# Side-chain changes in a nanobody designed against a PadR family regulator

Target, a PadR family transcriptional regulator from Nitrospirota (possibly one domain): MNRMRHGQGQCKRRLGGSLELMESCILLTLKKQPGHGYELAKSLDTYGIGKRGLGPLYTILNKMEERGLIKSQWDTNSKNGPARRIYEITEDGLAYLELLVGILQETLKTVSSVIDGFNSNGENGS

Starting nanobody (VHH): DVQLVESGGGLVQPGGSLRLSCAASGRGSSLNHVGWFRQAPGKEREFVVAIFGSDATLDAVSLEGRFTISRDNAKNTVYLQINSLRPEDTAVYYCASGLRRRGGGPRVSELYLYWGQGTLVTVSS

The site is mostly helical, running from target Glu91 to Lys109, with Arg67 and the loop residues Gly68 and Leu69 alongside. Numbering is sequential along each chain, not by an antibody scheme. All structures and shifts in binding are computed predictions rather than measurements. Each variant is built on and compared with the incumbent, the best design so far.

## CDR2 and the neighboring CDR3 contacts

Variant 1 combines Leu58Arg, Leu99Val and Arg101Lys. Binder Leu58 lies against target Tyr96, Leu99, Leu100 and Ile103, binder Leu99 touches target Ala95, and binder Arg101 pairs with target Glu91. The variant is expected to reduce affinity sharply. No reliable pose emerges, but a charge on that hydrophobic patch is a plausible cause.

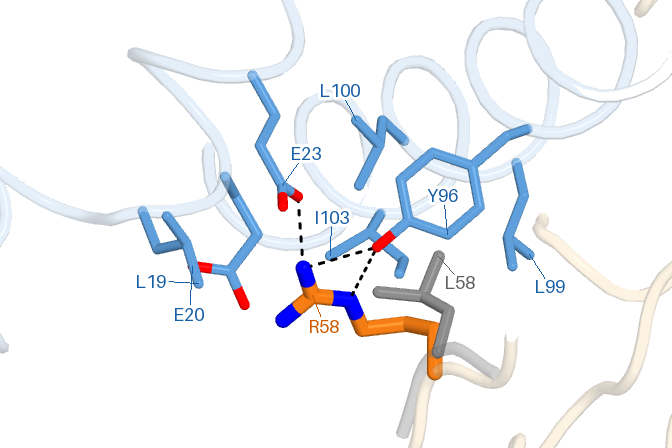
Leu58Arg near target Tyr96, Leu99, Leu100 and Ile103, with the old side chain gray, the new one orange and target residues blue. Only one of the repeated predictions is pictured each time, with dashes for its possible hydrogen bonds; the text follows the consensus of the predictions, so the two can differ.

Variant 2 carries Ser54Glu, Leu58Val and Leu111Lys. Binder Ser54 hydrogen-bonds to target Asp92 and the Arg67 backbone, while binder Leu58 and Leu111 both contact target Leu99. A large reduction in affinity is expected, and the pose is uncertain. Glutamate may repel target Asp92, while the other changes remove hydrophobic cover.

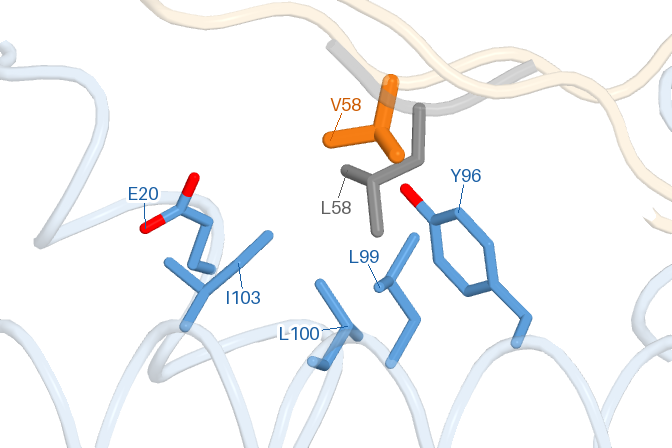
Leu58Val near target Tyr96, Leu99, Leu100 and Ile103.

Variant 3 makes Ser54Thr at that hydrogen-bonding position, with Arg102Phe and Gly103Trp in CDR3. Binder Arg102 grazes target Glu98, to which Gly103 makes a backbone hydrogen bond. These changes are expected to reduce affinity. Threonine keeps the serine's bonds and touches target Gly68, but neither aromatic finds a steady partner, so the cost may lie in CDR3.

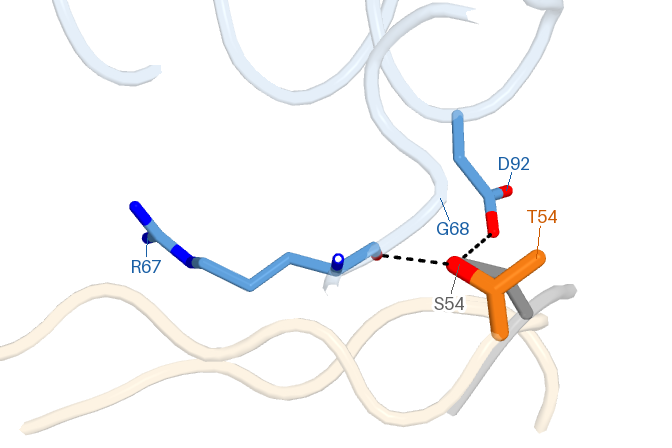
Ser54Thr with target Arg67, Gly68 and Asp92.

In variant 4, Ser54Gly, Leu58Phe and Leu111Lys alter the binder's contacts with target Asp92 and the patch around target Leu99. Expected affinity falls steeply, and the binder cannot be placed with confidence. Losing the hydroxyl and disturbing the leucine packing could both contribute.

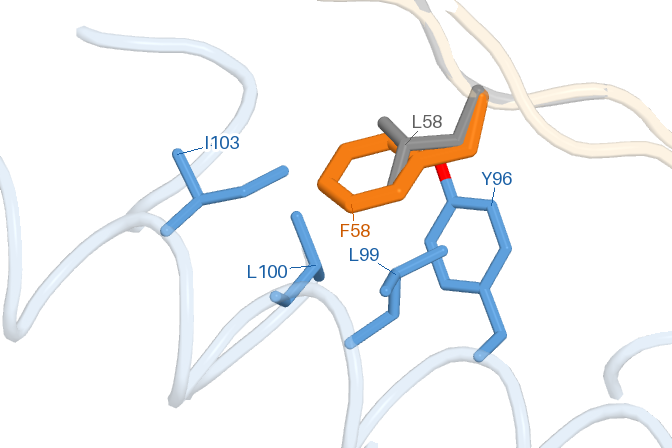
Leu58Phe, laid onto the earlier design's pose, near target Tyr96, Leu99, Leu100 and Ile103.

Variant 5 introduces Phe52Tyr, Thr57Tyr and Leu99Ile. Binder Phe52 rests on target Ala95, Tyr96 and Leu99, the Thr57 backbone bonds to target Arg67, and binder Leu99 meets target Ala95. This set is expected to reduce affinity greatly. The tyrosines may crowd CDR2, though there is no dependable pose to check.

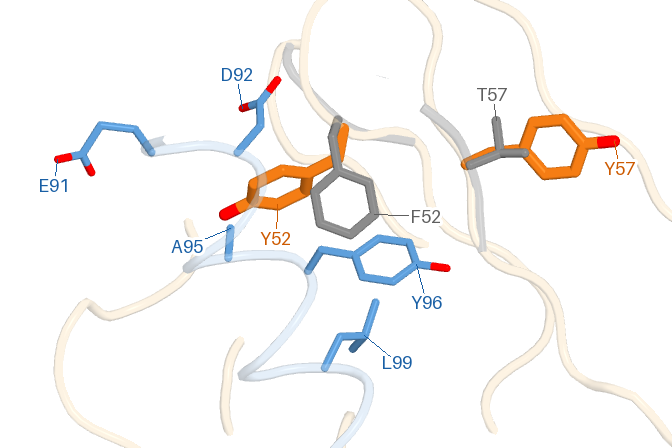
Phe52Tyr and Thr57Tyr, laid onto the earlier design's pose, near target Asp92, Ala95, Tyr96 and Leu99.

Variant 6 combines Ser54Ala, Leu99Asp and Tyr112Ile, replacing binder residues that bond to target Asp92, pack against target Ala95 and brush target Leu99, respectively. Much weaker binding is expected, with no settled pose. Alanine cannot make the serine's side-chain bonds, and aspartate probably suits a nonpolar contact poorly.

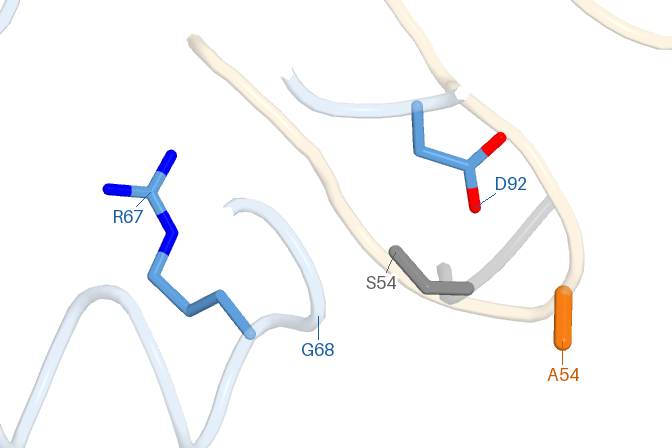
Ser54Ala near target Arg67, Gly68 and Asp92.

Variant 7 carries Gly53Tyr, Ser54Asn and Ala56Trp. Binder Gly53 and Ser54 bond to target Asp92, and Ala56 sits against target Arg67 and Leu69. A severe loss of affinity is expected. The pose is unresolved, but enlarging these small residues may keep the loop's backbone away from its partners.

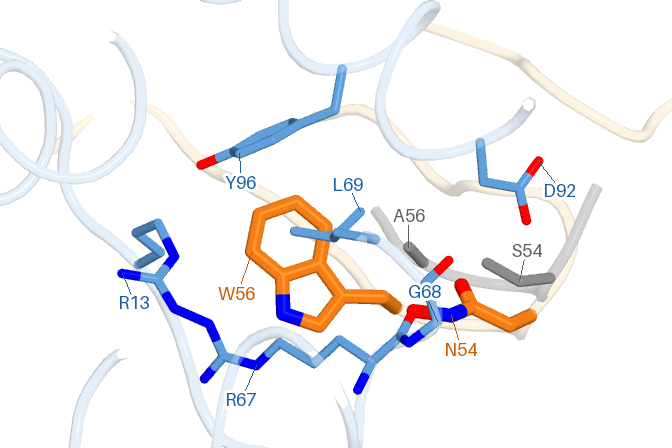
Ser54Asn and Ala56Trp near target Arg67, Leu69 and Asp92.

## CDR1 and the CDR3 tip

Variant 8 makes Asn32Arg, Gly105Ile and Pro106Gly. Binder Asn32 has no steady contact, Gly105 skims target Gln105, and the Pro106 backbone bonds to target Lys109. The variant is expected to enhance affinity and becomes the incumbent, carrying all three changes forward. Binder Arg32 forms a salt bridge with target Asp92, while Ile105 and Gly106 only graze target Gln105. The bridge may outweigh the lost backbone bonds from binder positions 53 and 106, although its effect is not isolated.

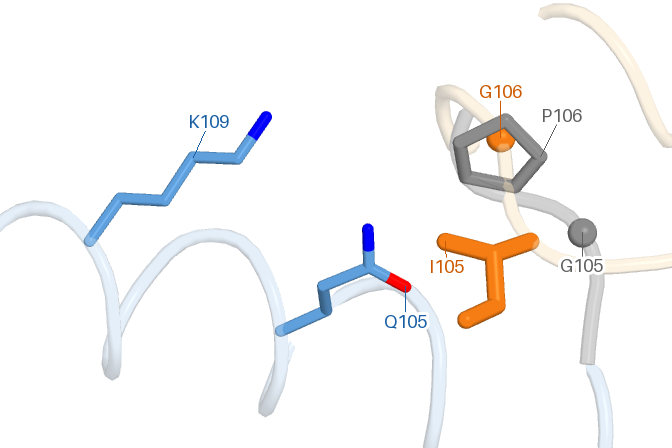
Pro106Gly and Gly105Ile near target Gln105 and Lys109.

## The Tyr96 and Leu99 patch and its rim

Variant 9 introduces Leu58Phe, Leu111Asn and Tyr112Phe. Both binder leucines pack against target Leu99, which Tyr112 touches lightly. Together the changes are expected to reduce affinity considerably. Binder Phe58 contacts target Glu20 and Tyr96 but leaves Leu99, Leu100 and Ile103. Binder Asn111 bonds to the target Glu98 backbone, Phe112 loses contact, and Arg32 also reaches target Glu91. The new polar contacts apparently cannot replace the hydrophobic packing.

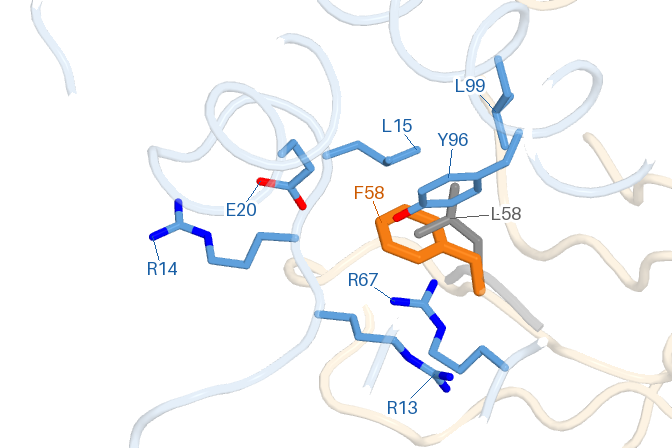
Leu58Phe, with the old binder laid onto the new pose, near target Glu20, Tyr96 and Leu99.

Variant 10 combines Phe52Ala, Ser54Lys and Ala56Glu, at binder positions that cover target Ala95, Tyr96 and Leu99, bond to target Asp92 and Arg67, and touch target Arg67 and Leu69, respectively. Affinity is expected to fall. Binder Glu56 gains a salt bridge with target Arg67, but Ala52 hardly reaches the helix, Lys54 keeps only its backbone bond to target Asp92, and Thr57 loses its bond to target Arg67. These losses probably exceed the gain.

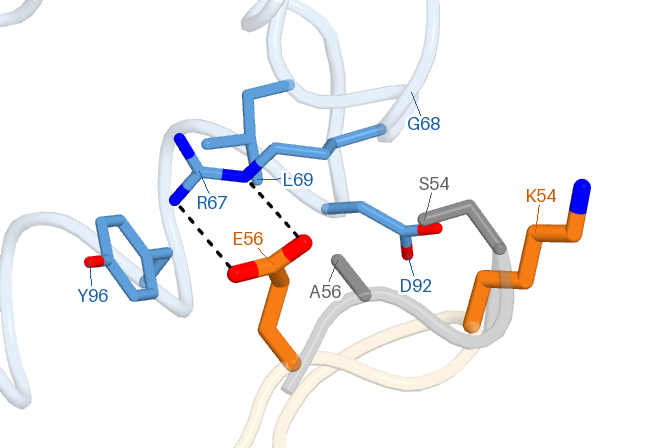
Ala56Glu and Ser54Lys with target Arg67, Leu69 and Asp92.

Variant 11 carries Phe52Trp, Leu58Pro and Gly106Leu. Binder Phe52 and Leu58 share the surface around target Tyr96 and Leu99, while Gly106 brushes target Gln105. The expected result is far lower affinity. The pose shifts: binder Trp52 lies on target Leu69, Asp92 and Tyr96, Pro58 has no steady contact, and Leu106 adds little. Binder Asp59 pairs with target Arg67, but Ser54 loses some hydrogen bonds. Uncovering the hydrophobic patch is a likely cause.

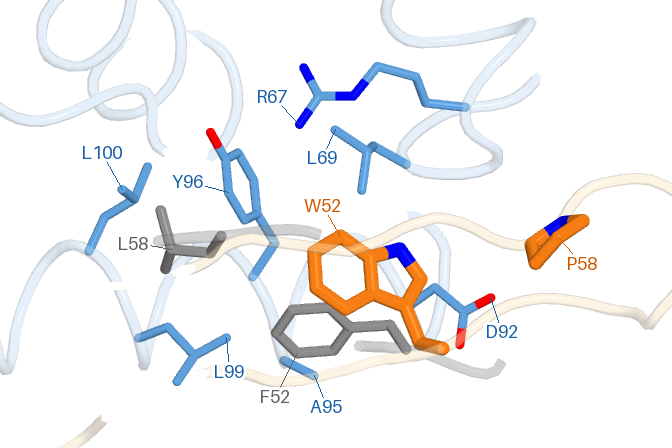
Phe52Trp and Leu58Pro near target Leu69, Asp92, Tyr96 and Leu99.

## CDR3 along the helix and the loops around Asp92

Variant 12 makes Asp55Gly, Leu99Val and Val108Pro. Binder Asp55 has no steady partner, Leu99 meets target Ala95, and Val108 packs against target Leu99, Gly102, Ile103 and Glu106. Affinity is expected to stay about the same, and the incumbent remains. Binder Gly55 makes no contact, Val99 only grazes target Ala95, and Pro108 retains target Leu99 and Gly102. New packing of binder Leu111 on target Glu98 may offset the losses.

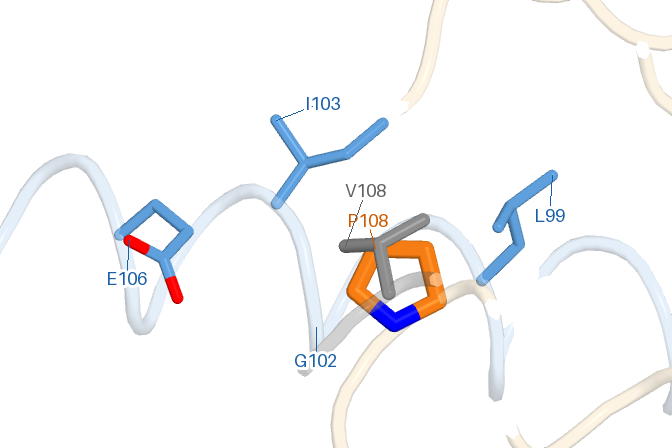
Val108Pro with target Leu99, Gly102, Ile103 and Glu106.

Variant 13 introduces Gly53Ala, Ile105Arg and Gly106Ser. Binder Gly53 lightly touches target Asp92, and the other two skim target Gln105. Little change in affinity is expected, so none is kept. Binder Ala53 and Ser106 make backbone bonds to target Asp92 and Gln105, respectively, while Arg105 stays peripheral. Loss of the salt bridge from binder Arg32 may cancel these gains.

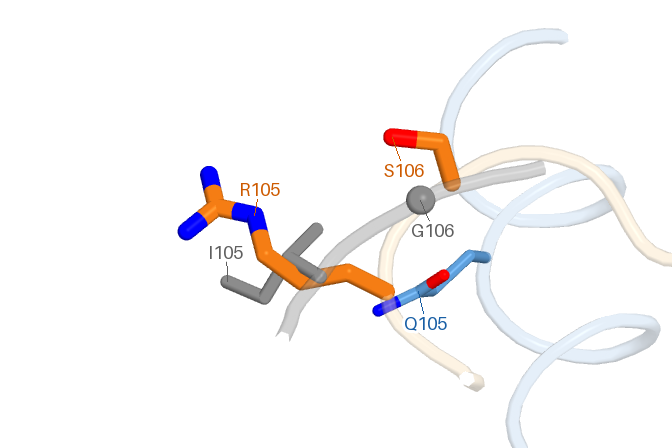
Gly106Ser and Ile105Arg beside target Gln105.

Variant 14 joins Asp55Gly and Val108Pro with Tyr112Phe. Binder Asp55 lacks steady contact, Val108 lies on the helix, and Tyr112 brushes target Leu99. This combination is expected to enhance affinity and becomes the incumbent. Binder Pro108 covers target Leu99, Gly102 and Ile103, and Leu111 adds target Glu98, while Gly55 and Phe112 contribute little directly. Comparison with variant 12 suggests a benefit from Phe112, from retaining binder Leu99, or both.

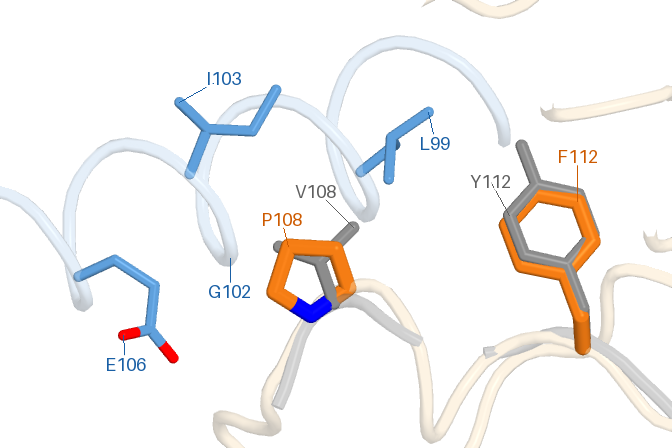
Val108Pro and Tyr112Phe near target Leu99, Gly102 and Ile103.

Variant 15 carries Gly53Asp, Thr57Asp and Pro108Phe. Binder Gly53 grazes target Asp92, the Thr57 backbone bonds to target Arg67, and Pro108 rests on the helix. The changes are expected to reduce affinity steeply. Binder Asp57 and Phe108 keep their predecessors' contacts. Binder Asp53 makes a backbone bond to target Asp92 but brings a like charge close to it, and Arg32 loses its salt bridge, suggesting an electrostatic penalty.

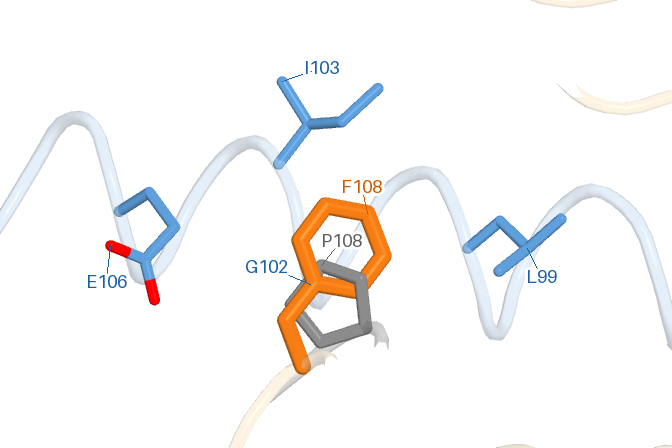
Pro108Phe with target Leu99, Gly102 and Ile103.

Variant 16 combines His33Thr, Gly98Tyr and Gly104Arg. Binder His33 packs against target Ala95, Gly98 has no steady contact, and Gly104 skims target Glu98. Enhanced affinity is expected, and all three changes are kept. Binder Tyr98 packs on target Ala95 and hydrogen-bonds to target Glu98, while Thr33 touches only lightly and Arg104 finds no partner. Binder Arg32 adds target Glu91, and Gly53 regains its bond to target Asp92. Tyrosine may be taking over the packing on target Ala95 that binder His33 and Leu99 give up, though the changes are not tested separately.

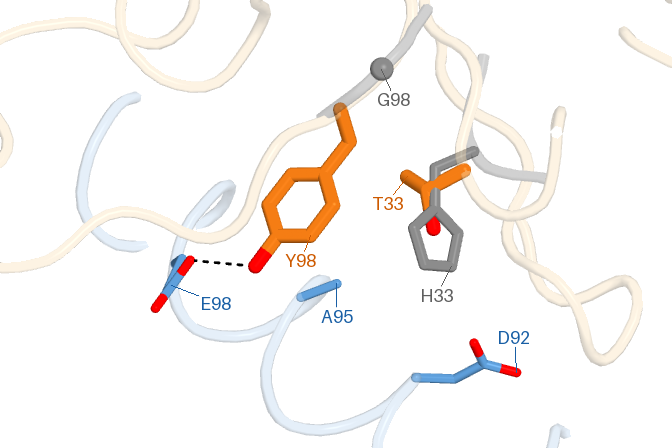
His33Thr and Gly98Tyr with target Asp92, Ala95 and Glu98.

## The interface as a whole

Variant 16 is the best design overall. It has a confidently predicted interface and is expected to enhance affinity greatly over the start.

Final nanobody: DVQLVESGGGLVQPGGSLRLSCAASGRGSSLRTVGWFRQAPGKEREFVVAIFGSGATLDAVSLEGRFTISRDNAKNTVYLQINSLRPEDTAVYYCASYLRRRGRIGRPSELFLYWGQGTLVTVSS

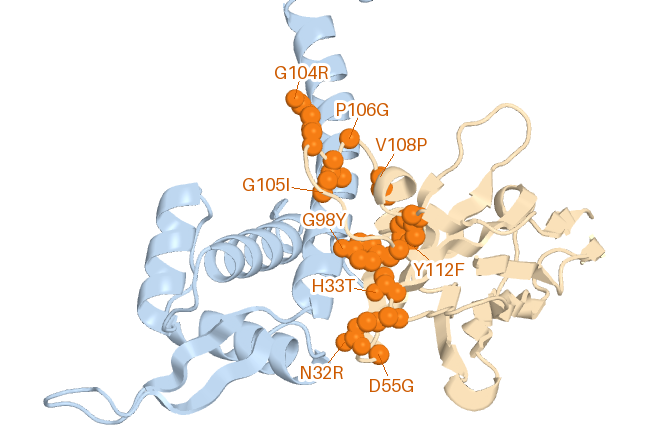
The final complex, with the target pale blue, the binder pale orange and side chains that differ from the start as orange spheres.

The predictions favor hydrophobic cover for target Tyr96, Leu99, Leu100 and Ile103, supplied by binder Phe47, Phe52, Leu58 and Leu111, with a compact Pro108 over target Gly102. At target Glu91 and Asp92 they favor a positive partner, binder Arg32, beside a CDR2 with small residues at 53 and 56 and a hydroxyl at 54. That loop also hydrogen-bonds to target Arg67 through binder Ser54 and Thr57. Binder Tyr98 suits the mixed surface of target Ala95 and Glu98, offering both a ring and a hydroxyl.

They disfavor acidic side chains beside target Asp92, added bulk in CDR2, and polar contacts gained at the expense of hydrophobic packing. Every variant replacing binder Ser54, Leu58 or Leu111 is expected to bind more weakly, but each carries other changes, so these preferences remain inferences.